Client: Which surface does this nanobody cover on its target, a TonB family protein from Betaproteobacteria?
Target sequence: MLPAKAASGRLEPVTREAPMFPRDALAQGIDRGTVRARLSIDASGKVTDVEILEAQPRRVFDRAVRSALGRWTYPPGEASRTTVVEVAFQRD
Starting nanobody: QVQLQESGGGLVQAGESLRLSCAASGGTSSIKTMGWFRQAPGKEREFVASIYLSRGVSYAMDFVKGRFTISRDNSKNTLYLQMNSLKPEDTAVYYCAAETPAYFHLSSKSVDYWGQGTQVTVSS

Modelled complex:
Amino acid sequence: MLPAKAASGRLEPVTREAPMFPRDALAQGIDRGTVRARLSIDASGKVTDVEILEAQPRRVFDRAVRSALGRWTYPPGEASRTTVVEVAFQRD
Amino acid sequence: QVQLQESGGGLVQAGESLRLSCAASGGTSSIKTMGWFRQAPGKEREFVASIYLSRGVSYAMDFVKGRFTISRDNSKNTLYLQMNSLKPEDTAVYYCAAETPAYFHLSSKSVDYWGQGTQVTVSS
């Protein structure tokens, strides 16, 4: 509908905690993974839902992503905003 | 202080790839997060991807959906952005960004150090 006007900017979080690398993954020798998640953001800028869209490996990094990204905040604005974030985890 | 120097931009055809580099120098031991932003003509600077340096965590925005991969070479203090399957809508100036000392986040309002930018132009 409004491709050019809607692309004037992206949501930038005000606070954005890093996910923690899960202790269980370290114990299993898992040193990397990716999670793609959709965030639902209310008018006040609070993240109200974190939906896991893809995860590799499955069910290893999901909780870390939900826990951290669920505490993110965004600027106040329209109700019912969403954004998609991909998080890659890698240990040295 | 910390200096960031981007390279690797240029003119390419749609569907091609580019790899951007960002060399960090100066007091880089205090840098916790590095990343990439871009600014298309007439638009605000927008987040592309970042790496959180102490935990090996990175992320990217959905509009690039697996086409861009951020990475770093710790031995050279160099950040990369591999951009595949480029589209005309990716045309922008790409900026390297770093944050020291910082809360974990990259926002255009909280970045401590910016590079000068490198132009990427994707022709159809």
């Amino acid at each position: 509908m409004l491709p050019a006007k809607a692309a004037s900017g992206r949501l930038e979080p005000v606070t954005r905690e890093a996910p923690m690398f899960p202790r269980d993954a370290l114990a299993q020798g898992i040193d990397r993974g990716t999670v793609r998640a959709r965030l639902s953001i209310d008018a006040s800028g609070k993240v109200t839902d974190v939906e896991i869209l893809e995860a590799q490996p499955r069910r290893v990094f999901d909780r870390a992503v939900r826990s951290a990204l669920g505490r993110w905040t965004y600027p106040p604005g329209e109700a019912s905003r969403t954004t998609v974030v991909e998080v890659a985890f890698q240990r040295d | 202080q910390v200096q960031l120097q981007e390279s690797g931009g240029g003119l390419v055809q749609a569907g091609e790839s580019l790899r951007l580099s960002c060399a960090a120098s100066g007091g880089t031991s205090s840098i916790k997060t590095m990343g990439w932003f871009r600014q298309a003509p007439g638009k605000e600077r927008e987040f592309v991807a970042s790496i959180y340096l102490s935990r090996g965590v990175s992320y990217a925005m959905d509009f690039v959906k697996g086409r861009f991969t951020i990475s770093r070479d710790n031995s050279k203090n160099t950040l990369y952005l591999q951009m595949n399957s480029l589209k005309p809508e990716d045309t922008a100036v790409y900026y390297c960004a770093a944050e020291t000392p910082a809360y974990f986040h990259l926002s255009s309002k909280s970045v401590d150090y910016w590079g000068q930018g490198t132009q990427v132009t994707v022709s159809s």

Consultant: Mainly an extended loop, including target R10, E12, R16 and A18. Numbering is sequential along each chain, not by antibody convention. All structures here are modelled, so every effect on binding is a prediction. Each mutant is built on and compared with the reference, the best design so far.

Client: Is binding worse after F104W and S108N?

Consultant: Yes, it is predicted to be worse. In CDR3, F104 rests against target A18, while S108 hydrogen-bonds to target E12. Larger side chains may disturb both, but the mutant has no reliable placement to inspect.

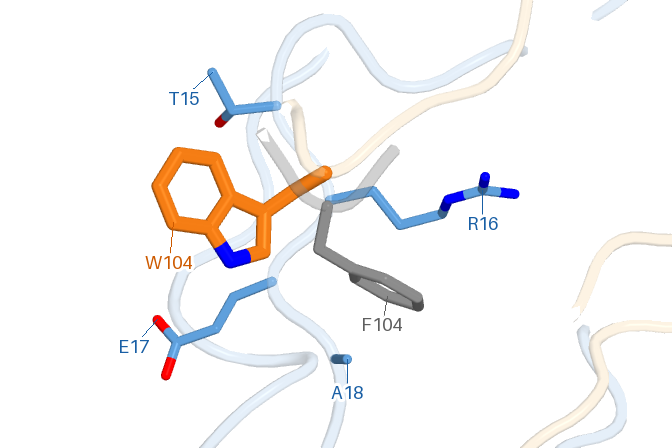
F104W near target R16 and A18, with the old side chain gray, the new one orange and target residues blue. Only one of the repeated predictions is pictured each time, with dashes for its possible hydrogen bonds; only those that persist from model to model count as bonds in the text.

Client: Estimate the effect of R55K, A102N and S108A.

Consultant: They likely impair binding. CDR2's R55 only grazes target M20, and CDR3's A102 has no steady partner. Alanine at 108 removes a hydroxyl beside target E12, a plausible cost, though the binding mode becomes uncertain.

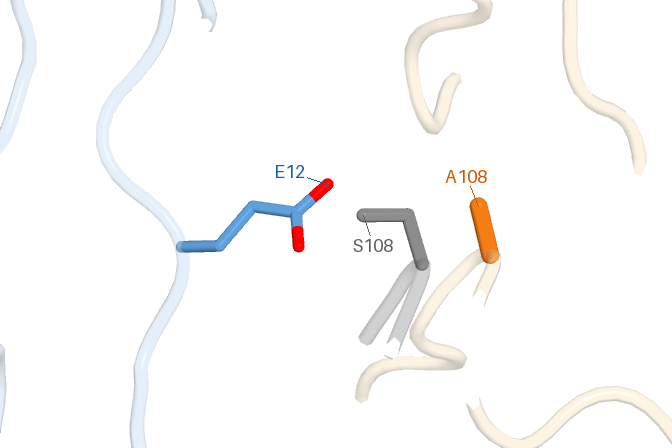
S108A beside target E12.

Client: Are R55F, Y59Q, F104Y and S107F an improvement?

Consultant: No, a large predicted step backward. CDR2's Y59 has no steady contact to lose, but phenylalanine at CDR3's 107 cannot keep serine's hydrogen bond to target E12. With four substitutions and no dependable pose, the cause stays open.

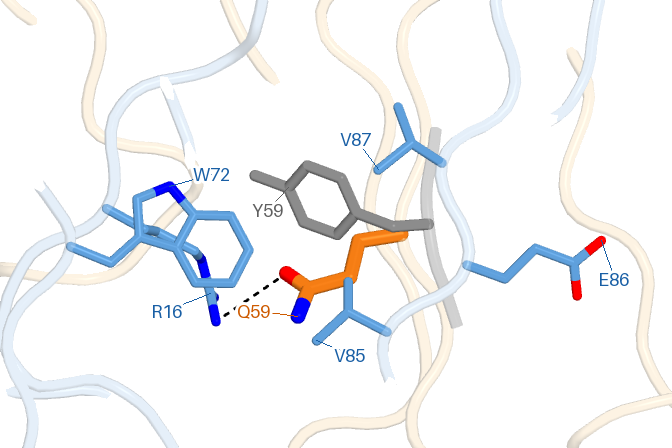
Y59Q near target W72, V85 and V87.

Client: Do Y52M and L106Q make a worse binder?

Consultant: Yes, far worse in the prediction. CDR2's Y52 lies against target A18, and CDR3's L106 brushes target R16. The complex becomes uncertain, and these modest contacts don't explain so large a drop.

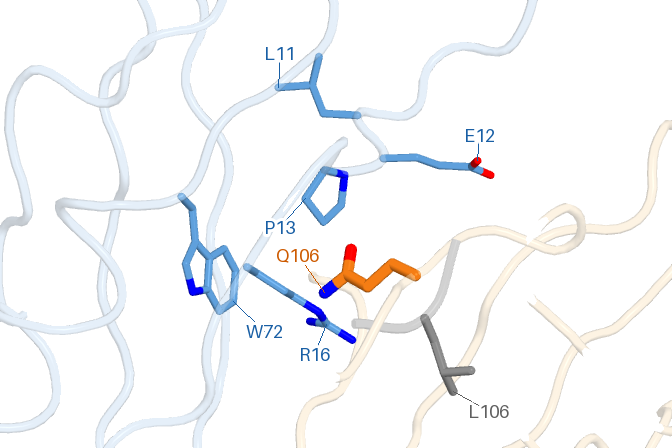
L106Q near target P13, R16 and W72.

Client: What is your estimate for G56Y and Y59I?

Consultant: They likely improve binding greatly, and this becomes the reference. Both sit in CDR2, and the pose shifts. Where glycine just grazes target Q90, Y56 bonds to it backbone to backbone and touches target F21 and R91. I59 gains target A18 and W72, nonpolar partners suited to isoleucine. Binder R55 also gains a salt bridge to target E17.

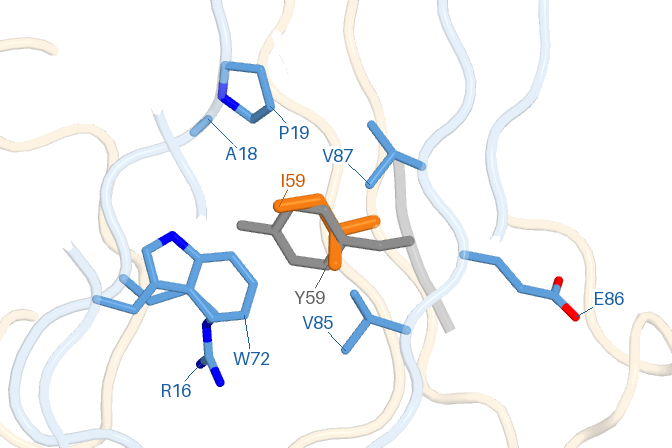
Y59I near target A18, W72 and V87.

Client: Would F104L, H105R and S110D improve on that?

Consultant: Yes, a predicted improvement, and the new reference. These CDR3 substitutions shift the pose again. Position 104 moves its backbone hydrogen bond from target A18 to R16. R105 keeps histidine's backbone bond to target R16 and adds a salt bridge to target E12. Position 110, previously unengaged, now pairs with target R16, as does binder E99. Complementary charges probably help, although binder R55 loses its bridge.

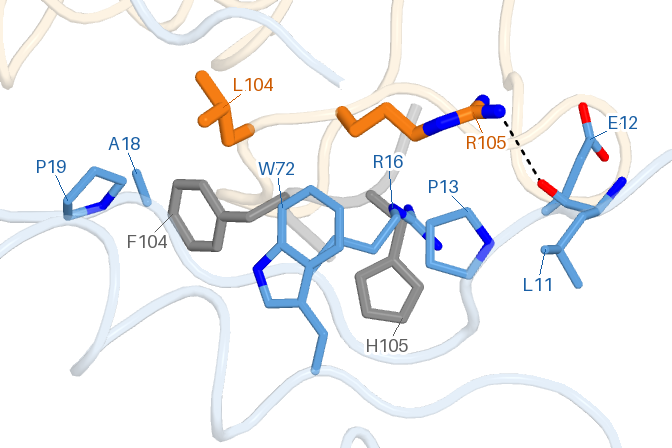
H105R and F104L near target E12, R16 and A18, with the old binder laid onto the new pose.

Client: Is it a worse binder with I59Y and R105H?

Consultant: Yes, it is expected to bind far worse. Tyrosine keeps isoleucine's neighbours, target W72, V85 and V87, though perhaps with a poorer fit. Histidine, shorter and mostly neutral, still touches target E12 but loses the salt bridge.

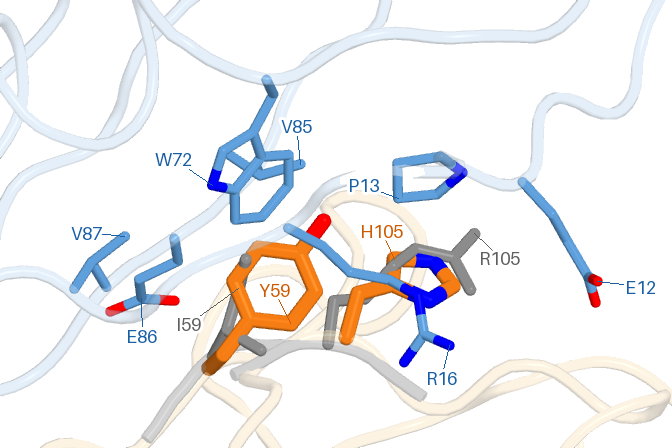
R105H and I59Y near target E12, W72 and V85.

Client: Estimate Y52N, Y56G, I59Y and S108E together.

Consultant: They likely impair binding severely. N52 and G56 keep their links to target A18 and Q90, but E108 lets go of target E12, and Y59 retains only target V85. Binder framework residues A60 and D62 lose backbone bonds to target E86 and V84, suggesting that the bulky tyrosine pries the paired strands apart.

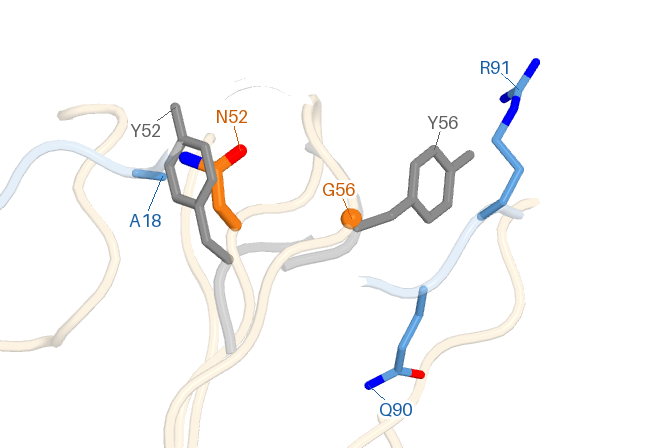
Y56G and Y52N near target A18, Q90 and R91.

Client: Does the V57L, Y103L and S107T mutant improve matters?

Consultant: No, the prediction is a large step backward. In CDR2, L57 keeps target P19 and F89 and adds A18. In CDR3, however, L103 gives up most of tyrosine's contact with target T15, R16 and E17, and T107 loses serine's hydrogen bonds to target E12 and P13. Binder E99's salt bridge also goes. These losses probably outweigh the gain.

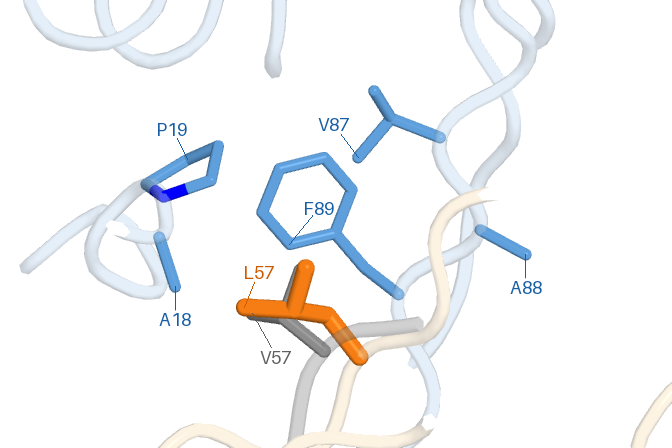
V57L near target A18, P19 and F89.

Client: Is binding worse after L104V and S108R?

Consultant: Yes, predicted to be far worse. V104 keeps leucine's contacts with target R16 and A18. R108 holds target E12 only through a backbone bond, forming no salt bridge despite its charge. Binder R55 and I59 slip off target M20 and V85, but the contacts only partly explain the drop.

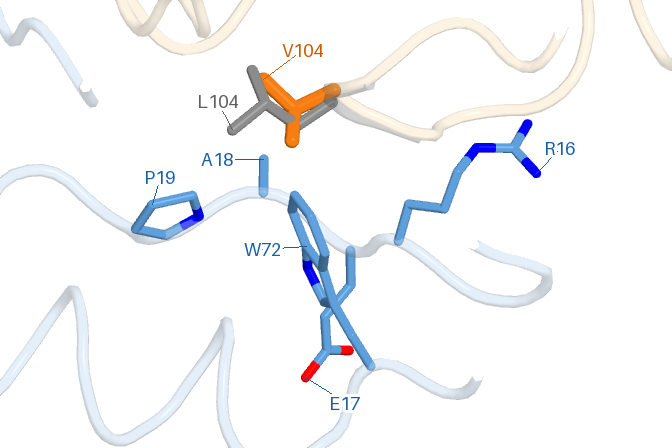
L104V near target R16, A18 and W72.

Client: How do you rate Y56G, S58T, A102V and S107F?

Consultant: They likely impair binding greatly. In the reference, CDR2's Y56 and S58 pair with the backbone of target Q90 and A88, A102 skims target E17, and S107 bonds to target E12 and P13. No trustworthy pose remains. As with the earlier S107F mutant, a large ring may not fit that polar spot.

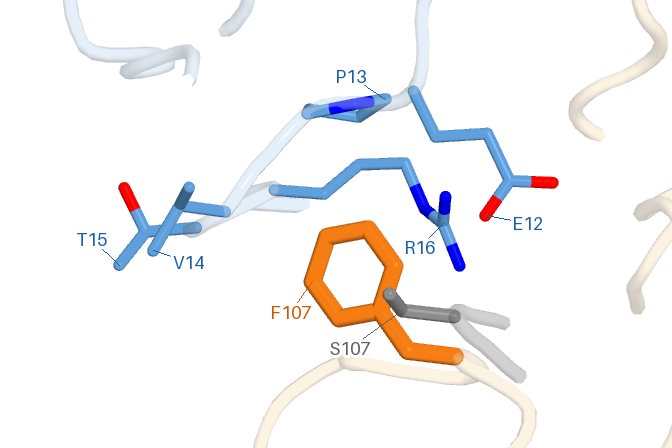
S107F near target E12, P13 and R16.

Client: Are Y52N, Y56G, S108E and K109S an improvement?

Consultant: Yes, a predicted improvement, so this becomes the reference. N52 still touches target A18, and G56 keeps the backbone bond to target Q90, which needs no side chain. E108 retains a backbone bond to target E12 despite their like charges, while CDR3's 109 stays marginal. Binder L104 gains target V87, but the contacts don't clearly explain the benefit. The earlier mutant sharing three of these substitutions has Y59 and K109, so keeping isoleucine, gaining serine, or both could account for the difference.

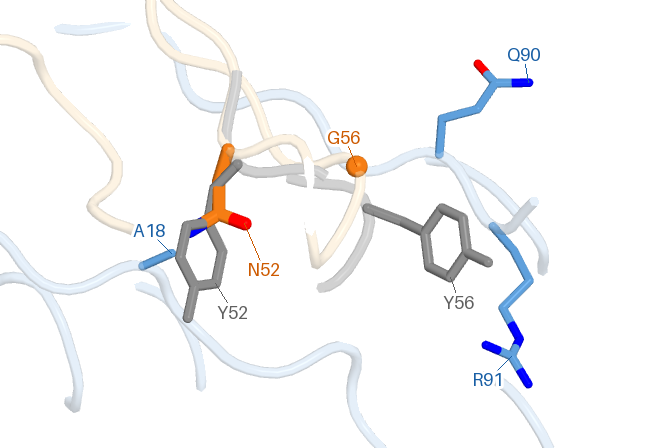
Y56G and Y52N beside target A18, Q90 and R91.

Client: Do R55L and E99R leave it a worse binder?

Consultant: Yes, far worse by prediction. Leucine still meets target M20 but cannot donate arginine's hydrogen bond to the backbone of target A18. At CDR3's 99, a salt bridge with target R16 becomes two neighbouring positive charges, which probably repel.

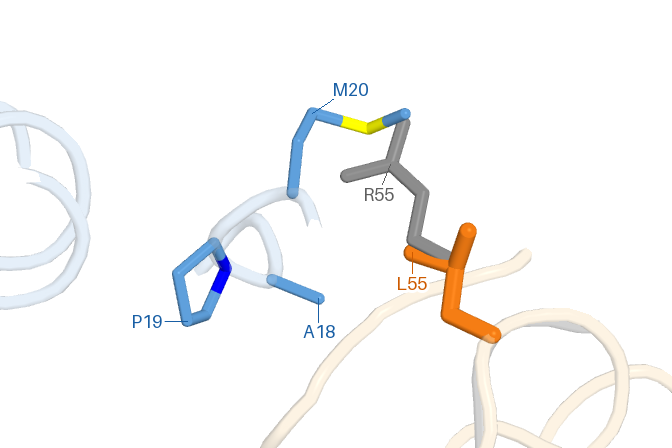
R55L near target A18, P19 and M20.

Client: Estimate the effect of R55W and G56T.

Consultant: They likely impair binding. T56 keeps the backbone bond to target Q90 and adds some packing. W55 stays against target M20 but loses the bond to target A18, again suggesting that arginine offers more than bulk.

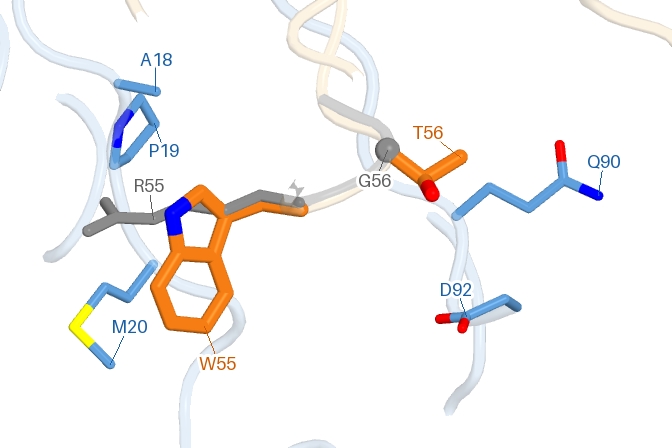
G56T and R55W near target A18, M20 and Q90.

Client: Would E99V, Y103R and L104G be an improvement?

Consultant: No, a large predicted step backward, with a shifted pose. V99 loses the bridge to target R16, and R103 only brushes target E17. G104 loses the backbone bond to target R16 and leucine's packing against target A18, W72 and V87. CDR3 appears to shed both charged and hydrophobic anchors.

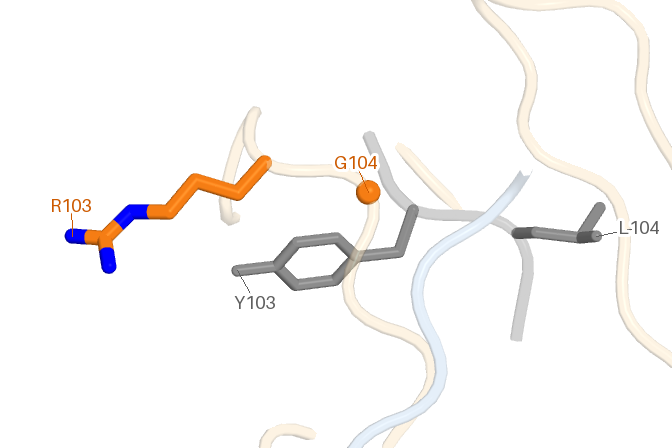
L104G and Y103R, with the old binder laid onto the new pose and no target residue close enough to draw.

Client: Is binding worse with I59L, Y103R and R105S?

Consultant: Yes, it is expected to be worse. Leucine, branched differently from isoleucine, keeps target W72 and V85 but misses V87. R103 puts positive charge beside target R16, and S105 keeps the backbone bond there but loses the bridge to target E12. Any of these could contribute.

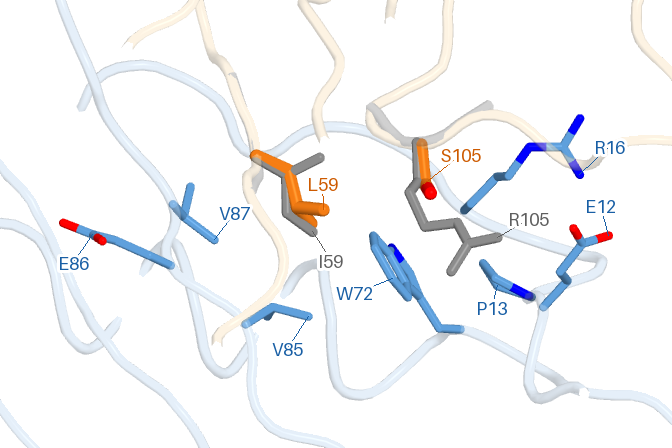
R105S and I59L near target E12, W72 and V87.

Client: Which design is best overall?

Consultant: The one carrying Y52N, Y59I, F104L, H105R, S108E, K109S and S110D, with glycine restored at 56. It is predicted to bind far better than the start, with a confidently modelled interface.
Final nanobody: QVQLQESGGGLVQAGESLRLSCAASGGTSSIKTMGWFRQAPGKEREFVASINLSRGVSIAMDFVKGRFTISRDNSKNTLYLQMNSLKPEDTAVYYCAAETPAYLRLSESDVDYWGQGTQVTVSS

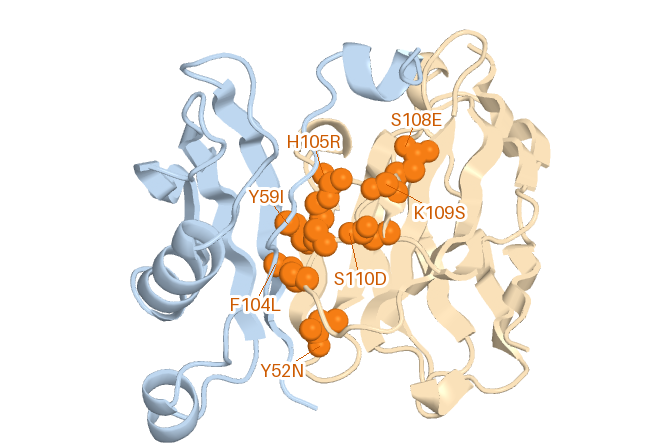
The final complex, with the target pale blue, the binder pale orange and side chains differing from the start as orange spheres.

Client: What does this target want from a binder?

Consultant: The predictions favor backbone pairing of binder 56, 58, 60 and 62 with target Q90, A88, E86 and V84, supported by isoleucine at 59 and leucine at 104 against target W72 and V87. Along the target loop, they favor acidic 99 and 110 and aromatic 103 at R16, arginine 105 and serine 107 at E12, and arginine 55 at the backbone of A18. They disfavor aromatic bulk at binder 59 or 107, shrinking 104, and arginine at 99 or 103 near target R16. Because the substitutions come in groups, each individual preference remains an inference.